User: The target is a DUF4375 domain-containing protein from Flavobacteriaceae: MENLISKALKKEQNAIIEITKFPDGGAAGYYDLGYILTQIIYRIGENDFYKILKEIPKSERNGFEELIAVGLEYGDNDYNGEMDNKRIETEFPKLFEILNK

The starting binder is an antibody Fv: VH: QVQLKESGPGLVAPSQSLSITCTVSGFSLTSYGVNWIRQPPGKGLEWLGMILGSGITIYNSALKSRLSITKDNSKSQVFLKMNSLQTDDTARYYCARGPRERPERIGFAYWGQGTLVTVSA VL: DIQMTQTTSSLSASLGDRVTISCRASHDVGNGLNWYQQKPDGTLKLLIYYLNQLYSGVPSRFSGSGSGTDYSLTISNLEQEDVATYFCQQSRSRTRTFGGGTKLEIK

This is the structural model for those sequences.
């Protein structure tokens, strides 16, 4: 997992895809995986993540919207000790649009 | 005070649809997910699915083709619908609230009393 | 989906005993394991969450342990009110799965 996160922060497309396919019951729980993905998006920025997502075939985008959504709902991306309870439609509107096309 | 209460039909005929309402109080449905669990008489617990604060639904894989979970945030109500009922769908149906933390961090702290649904001709 | 197995369906013990209830997962569930108590009247309560954390109001004679695929609930100094069915439940995966339950009786 740590190697995948490092590559994703360098904007490597295959690492980002691989994070969304990480097996349930493995090294990270599903909702922790959502939090990891939203941390990556905040660090590289929505615009750069959008560019990567556009290059990913539609058939490989399954699971992105749900993981981002649970990471925004349950994650602590501002490090205040409380879950963010945020929504993808308002926080990442460009990602929401492309994932629902 | 957090409370959940299930309201269902009691008796349903085979091949019909089940509709159960979970009415909640003491918390907002936009901030907490609600889970559905059933227990056939004399048997164990089976998780059916959940609806998150965001409205995302996640279902038990074996039942997903027959299940629909929806909610009305303004009425504090969560709805379970199950189609194509058979006699082995006879169970006590519960709604339960998850925590204000990531769901893998804490389980179901608050449960309704459950409502018995009997599927019989 | 992750399967949870409680191979012991029924267990008898004496007042004051230390009792261990086992739960096995088909996959590593890490700390994403919870324990519930169901009293004979059907009332369900959360006992242990996140592997070994005691839920508010639960007596300290209850404890959880395990790692990987093998997990246990321990009840020290068994009391009459501990007559119940105990369920493990994984919360690691996208979905949720309960074990089959272990019914605890006082002999």

Where does it sit?

Model: Structures and outcomes here all come from a prediction model, with no binding measured. Binder residues are marked HC or LC for heavy or light chain, unmarked residues are the target's, and numbering runs sequentially along each chain.

CDR-H2 lies against the target helix carrying E66, A69, E73 and Y74, and reaches R87. CDR-H3 covers Y31, D32, Y74 and M83, while CDR-L3 follows the glycine-rich loop from D24 to G29. The site mixes acidic side chains, tyrosine rings and exposed backbone.

User: What happens with HC G53D, R102P, P103K and E104G?

Model: The variant is predicted to bind far more weakly than the start, which stays the baseline. In the start, the HC G53 backbone hydrogen-bonds to E73 and R87, HC R102 forms a salt bridge with D32, HC P103 rests against Y31 and Y74, and HC E104 bonds to the D32 backbone. No reliable pose remains, and the four replacements cannot be judged separately.

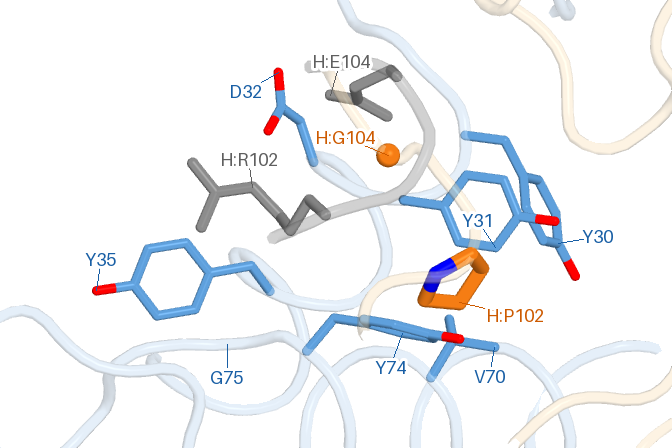
HC R102P and E104G are overlaid on the baseline pose near Y31, D32 and Y74, with old side chains gray, new ones orange and target residues blue. Dashes in these pictures mark polar contacts in a single prediction; the text goes by what most predictions agree on, which may be fewer bonds.

User: And HC P103E alone?

Model: It is expected to reduce affinity greatly. Proline offers a nonpolar ring to Y31 and Y74, whereas with glutamate the antibody cannot be placed with confidence. Losing the ring may loosen the loop, and the new charge may suit this acidic surface poorly.

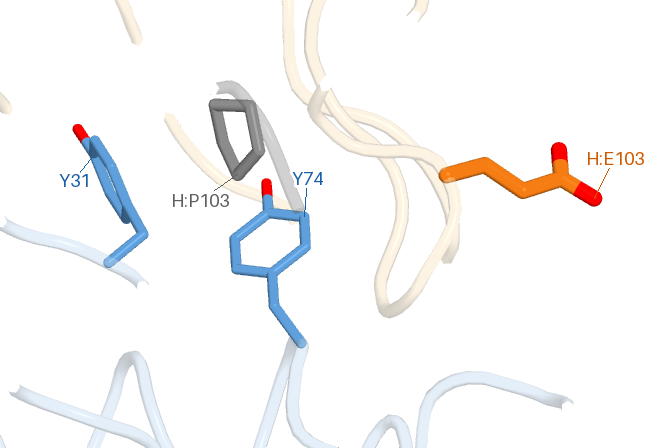
HC P103E is overlaid on the baseline pose beside Y31 and Y74.

User: What about HC R102P and P103R with LC R94S?

Model: This round underperforms badly in silico. Besides altering the two CDR-H3 residues that meet Y31 and Y74, it removes the LC R94 side chain, which lies along Y30 and pairs with E66. No dependable pose emerges, perhaps because both chains give up a salt bridge.

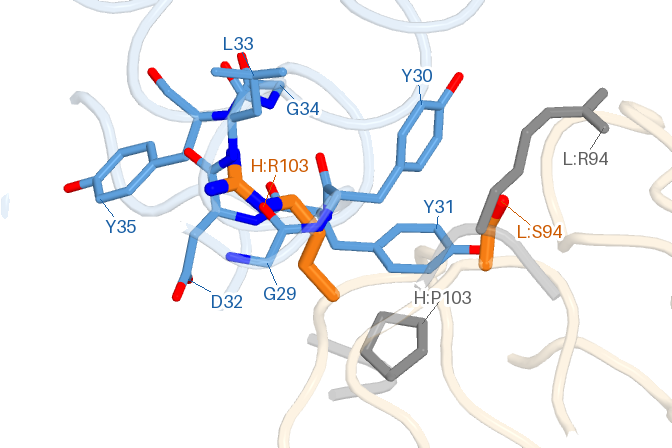
HC P103R and LC R94S are overlaid on the baseline pose near Y30, Y31 and D32.

User: How does HC P103K do by itself?

Model: It is predicted to bind much worse. The proline's contacts with Y31 and Y74 again give way to an uncertain pose. Since both charges fare poorly, the likelier cause is the loss of proline's shape or rigidity.

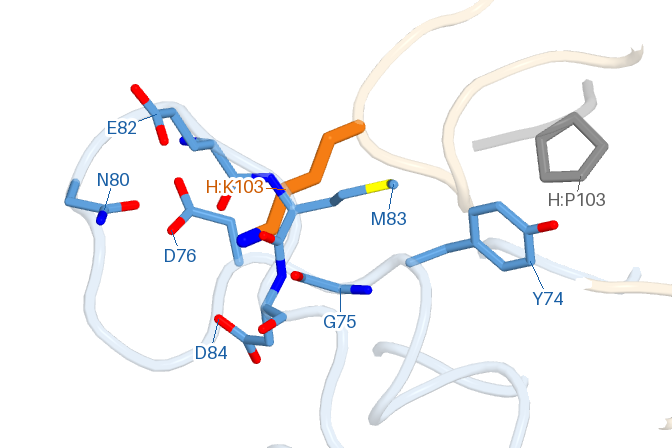
HC P103K is overlaid on the baseline pose near Y74, D76 and M83.

User: And LC R94Y by itself?

Model: A large reduction in affinity is expected. Tyrosine could in principle lie against Y30, but it cannot reproduce arginine's salt bridge to E66, and no convincing pose is found. This suggests that the position needs arginine's charge or flexible reach.

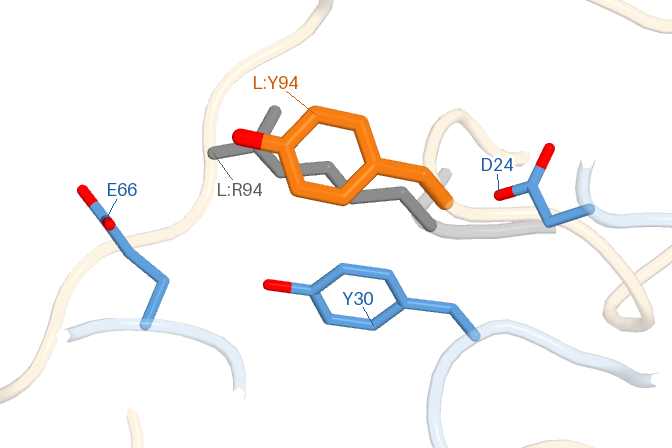
LC R94Y is shown with D24, Y30 and E66.

User: What do HC E101S, P103D and E104A do?

Model: They are predicted to make binding weaker. HC E101 only grazes Y74 and M83, but HC P103 and HC E104 together cover G29, Y31, D32 and Y74. None of the new residues holds a steady contact. Gains elsewhere, including HC Y32 against M83 and LC R96 against Y31, apparently fail to compensate.

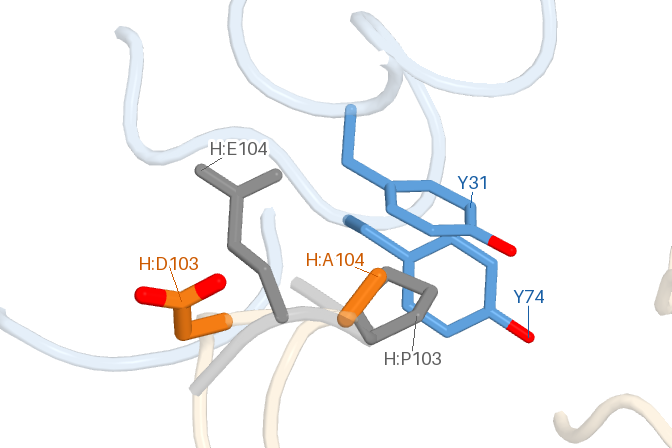
HC E104A and P103D appear near Y31 and Y74, with the old binder overlaid on the new pose.

User: How about HC S31V, G33S, I56F and E104D?

Model: The set underperforms heavily in silico. HC F56 meets E65 and E66, where isoleucine meets E66 and A69. HC D104 loses the hydrogen bond to the D32 backbone yet stays near that residue's negative charge, plausibly keeping the repulsion without the reward. HC V31 and HC S33 make little or no contact, and no single replacement can be blamed.

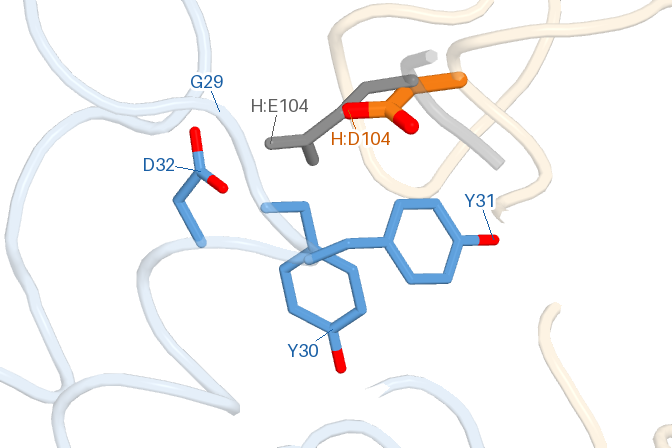
HC E104D is shown with G29, Y30, Y31 and D32.

User: What about HC I106L?

Model: It is predicted to bind more tightly and becomes the baseline. Neither side chain touches the target steadily, and HC I58 loses its packing against E66, so the contacts do not explain the gain. Moving the side-chain branch away from the backbone might help CDR-H3 settle.

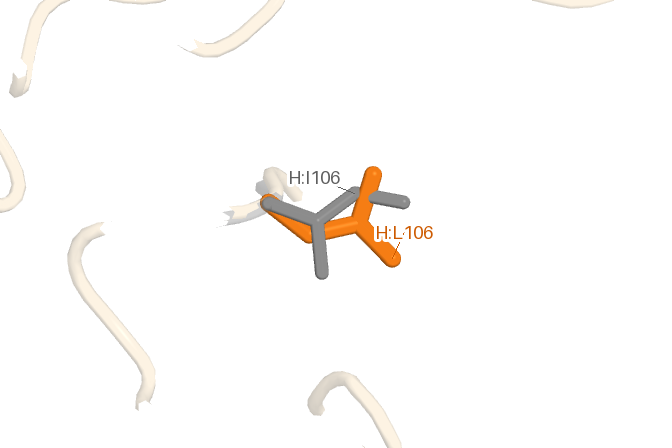
HC I106L is shown with no target residue close enough to draw.

User: And HC Y32V on that baseline?

Model: This replacement is expected to reduce affinity. Neither residue has a lasting target contact, but HC R100 comes away from M83 and HC R102 stops packing against Y31 and D32, despite gains along CDR-H2. The tyrosine may support CDR-H3 indirectly in this pose.

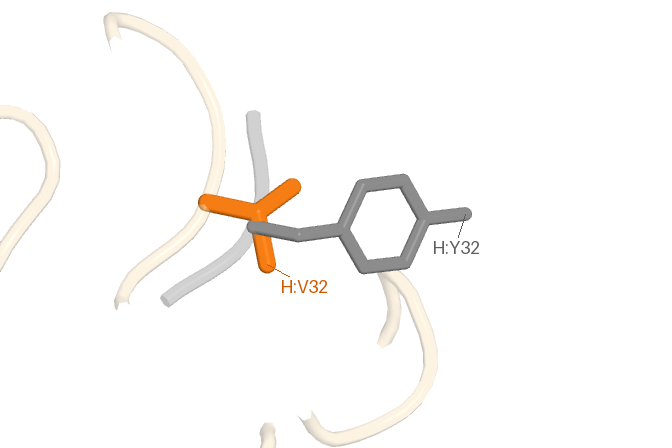
HC Y32V is shown with no target residue within drawing range.

User: What does HC R102I do?

Model: It is predicted to bind worse. Arginine lies against Y31, Y35 and Y74 and pairs with D32, while isoleucine finds no steady partner. In this setting, a short, neutral side chain seems unable to stand in for a long, charged one.

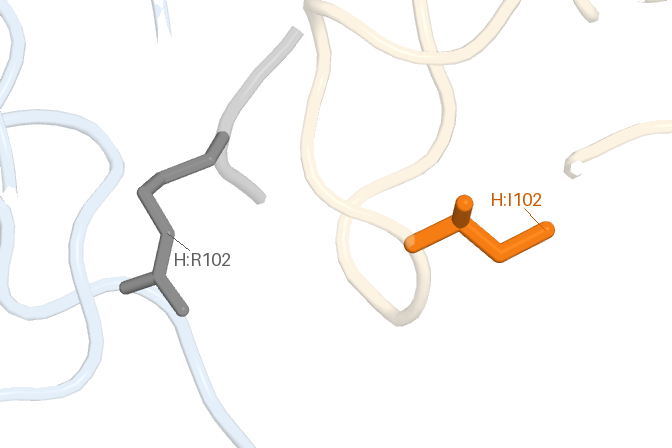
HC R102I appears with the old binder overlaid on the new pose and no target residue near enough to draw.

User: How about HC I56Y and I58W with LC D28L and S93N?

Model: Much weaker binding is predicted. HC I56 sits against E66 and A69, while the other three original residues only brush the target. The variant has no trustworthy pose. Two bulky aromatics may crowd the helix, though the LC replacements could also contribute.

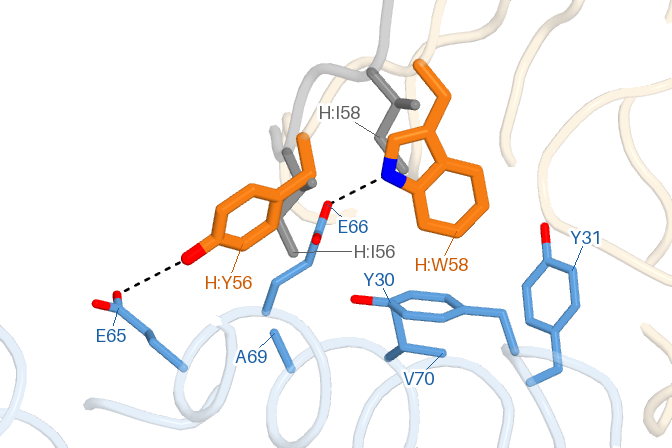
HC I58W and I56Y are shown near Y31, E65, E66 and A69.

User: And HC S31D, G53A and P99G?

Model: This round underperforms in silico. HC D31 turns a glancing contact with N85 into a hydrogen bond, but HC A53 keeps only the E73 backbone bond, losing R87. HC G99 gives up a faint touch on Y74. CDR-H3 also rearranges, possibly through glycine's flexibility: HC R105 gains Y74 and M83, while HC R100 leaves M83 and HC R102 loses packing against Y31 and D32.

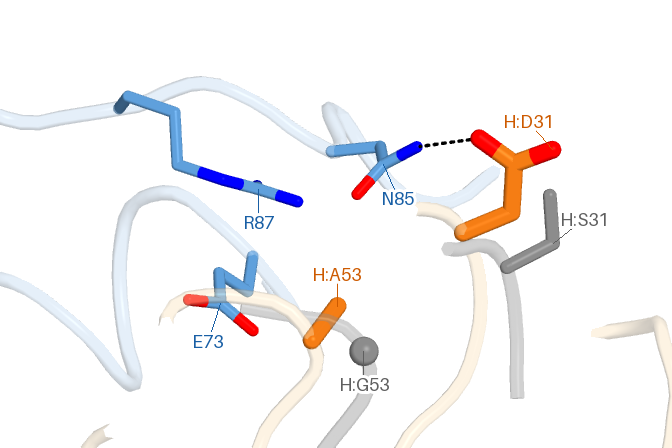
HC G53A and S31D are shown with E73, N85 and R87.

User: What about HC G53A, E101T and R102I?

Model: Together they are expected to enhance affinity, and all three join the baseline. The pose shifts. In place of arginine's contacts around D32, HC I102 nestles against D76, G81, E82 and M83, with a backbone-to-backbone hydrogen bond to G81. HC A53 keeps both backbone bonds and adds packing against E73, while HC T101 skims G81 and E82. HC P103 leaves its tyrosines, and HC Y32 picks up M83.

Since HC R102I underperforms alone, its companions probably help it reach this loop, but their separate roles are unresolved.

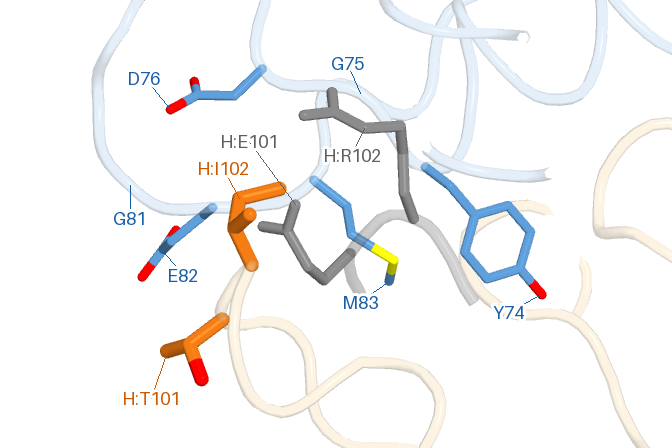
HC R102I and E101T appear near D76, G81, E82 and M83, with the old binder overlaid on the new pose.

User: And HC S31D, Y32V and P99G with LC R92H?

Model: The combination outperforms in silico and is carried forward whole. LC H92 keeps arginine's backbone pairing with Y30 and packing against A28 and G29, but bonds to the backbone of G26 instead of P23, G25 and A28. HC D31 retains the N85 bond, HC V32 lets go of M83, and HC G99 still only grazes it. Elsewhere, LC D1 and LC R94 gain backbone bonds to D24 and P23 respectively, while HC R100 loses a salt bridge to E82.

All three HC replacements appear in earlier losing rounds, so the shifted pose, the histidine or the combination may make the difference.

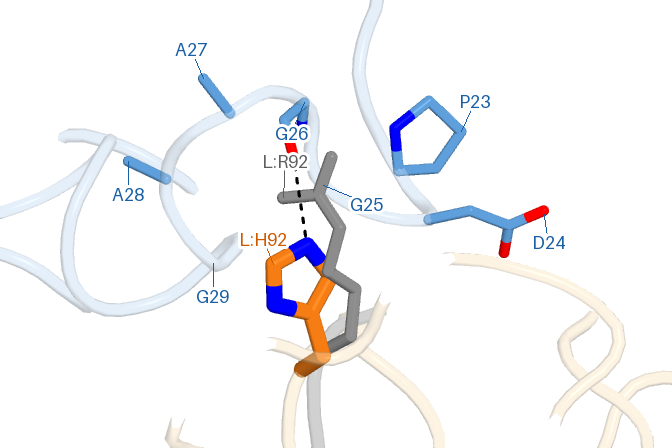
LC R92H is shown beside the target loop from P23 to G29.

User: What happens with HC L52I and S54W plus LC S93W and R94W?

Model: Affinity is expected to fall sharply. In the baseline, HC L52 fits against V70, E73 and Y74, HC S54 meets E73 and R87, LC S93 touches D24, and LC R94 pairs with E66. The variant cannot be placed reliably. Three tryptophans may be too bulky, and the result agrees with the earlier cost of replacing LC R94.

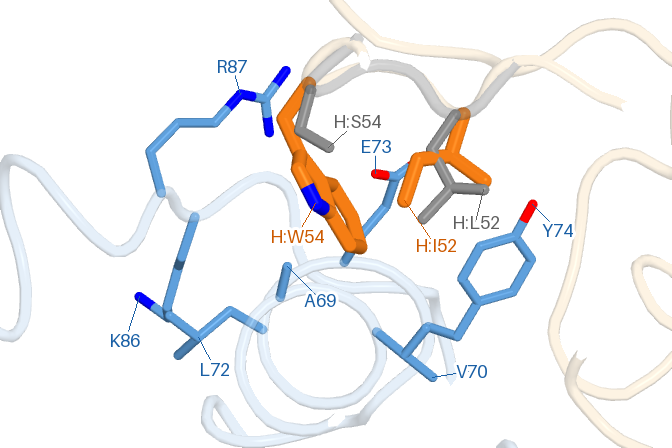
HC S54W and L52I are overlaid on the baseline pose near V70, E73, Y74 and R87.

User: How about HC L52H and S54Y with LC H92T?

Model: This variant is predicted to bind far worse. It changes the leucine against V70 and Y74, the serine beside R87 and the histidine along the glycine-rich loop, leaving no credible pose. Added polarity at HC 52, bulk at HC 54 or shorter reach at LC 92 could each be responsible.

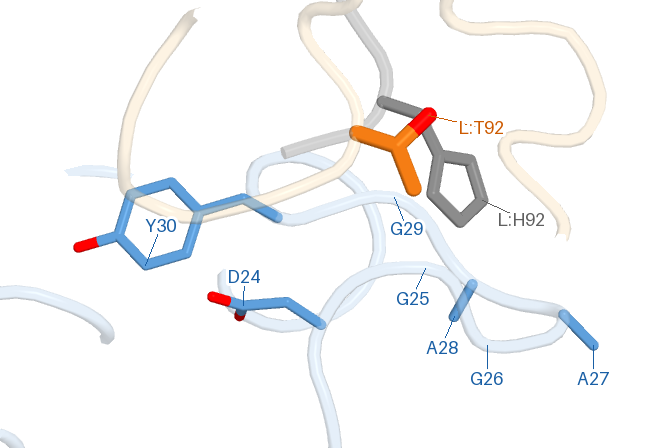
LC H92T is shown beside target residues D24 to Y30.

User: And HC I56Y, R100E and I102S?

Model: They underperform by a wide margin in silico. HC Y56 contacts E65 instead of E66, HC E100 loses the backbone pairing with M83, and HC S102 trades isoleucine's fit against D76 and G81 to M83 for a bond to the Y74 backbone. The salt bridge from HC R105 to D32 also disappears. Releasing the M83 loop is a plausible cause, though it is not isolated.

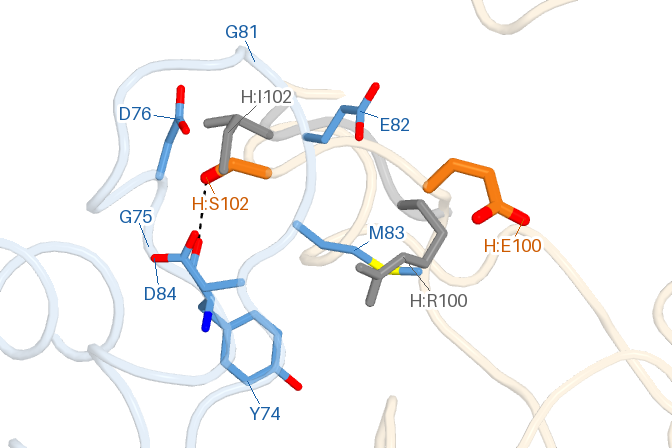
HC I102S and R100E are shown near Y74, D76, G81, E82 and M83.

User: What about HC A53S and E104A with LC H92R and R96M?

Model: The set is expected to reduce affinity. HC S53 adds a side-chain bond to E73 but loses the backbone bond to R87. LC M96 still lies against Y31 but lacks arginine's hydrogen bond to it. LC R92 keeps the Y30 pairing and bonds to the loop backbone, while HC 104 has no steady contact either way. The lost bonds, including one from HC S54 to E73, may outweigh the new ones.

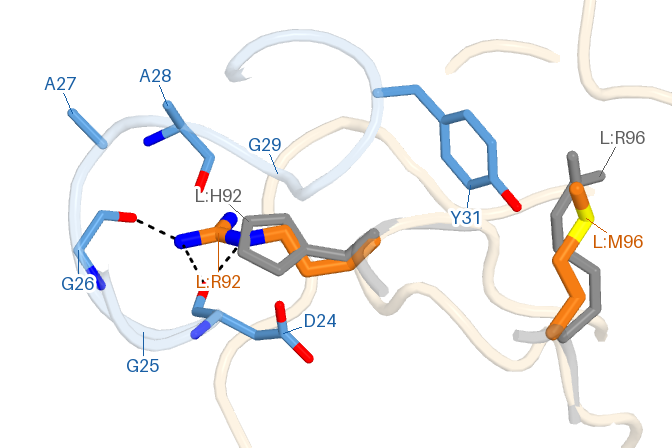
LC H92R and R96M are shown with the D24 to G29 loop and Y31.

User: Which design comes out best overall?

Model: The one carrying HC S31D, Y32V, G53A, P99G, E101T, R102I and I106L with LC R92H. It is predicted to bind far better than the start, with a confidently modelled interface: VH: QVQLKESGPGLVAPSQSLSITCTVSGFSLTDVGVNWIRQPPGKGLEWLGMILASGITIYNSALKSRLSITKDNSKSQVFLKMNSLQTDDTARYYCARGGRTIPERLGFAYWGQGTLVTVSA VL: DIQMTQTTSSLSASLGDRVTISCRASHDVGNGLNWYQQKPDGTLKLLIYYLNQLYSGVPSRFSGSGSGTDYSLTISNLEQEDVATYFCQQSHSRTRTFGGGTKLEIK

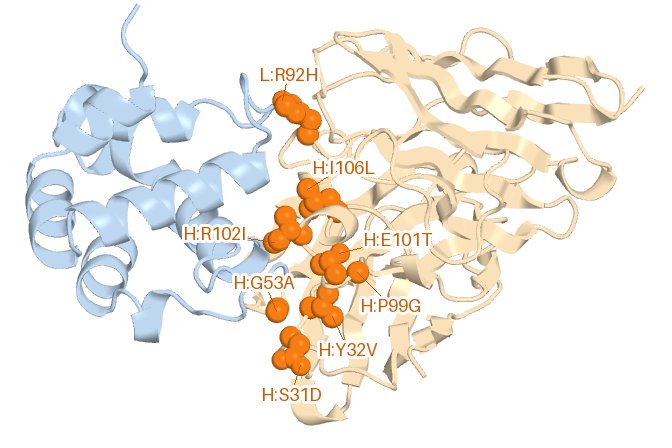
The final complex shows the target in pale blue and the binder in pale orange, with side chains that differ from the start as orange spheres.

User: What does this target want from a binder?

Model: The predictions favor arginines facing its acids, LC R94 at E66 and HC R105 at D32, with LC R96 hydrogen-bonding to Y31. They favor medium-sized nonpolar side chains for packing: HC L52, I56 and I58 along the helix, HC I102 against the G81 to M83 loop, and HC L106, which reaches Y31 and Y74 in the final pose. Small residues at HC 53 and 54 present their backbone to E73, HC D31 bonds to N85, and HC R100 and LC H92 pair with the backbone of M83 and Y30 respectively.

They disfavor tyrosine at LC 94 and, at least in the starting pose, either charge in place of HC P103. Every round adding large aromatics to CDR-H2 also fares badly, though always alongside other replacements. Finally, the preferences depend on context: HC R102I and Y32V each underperform alone, yet both belong to the design predicted to bind best.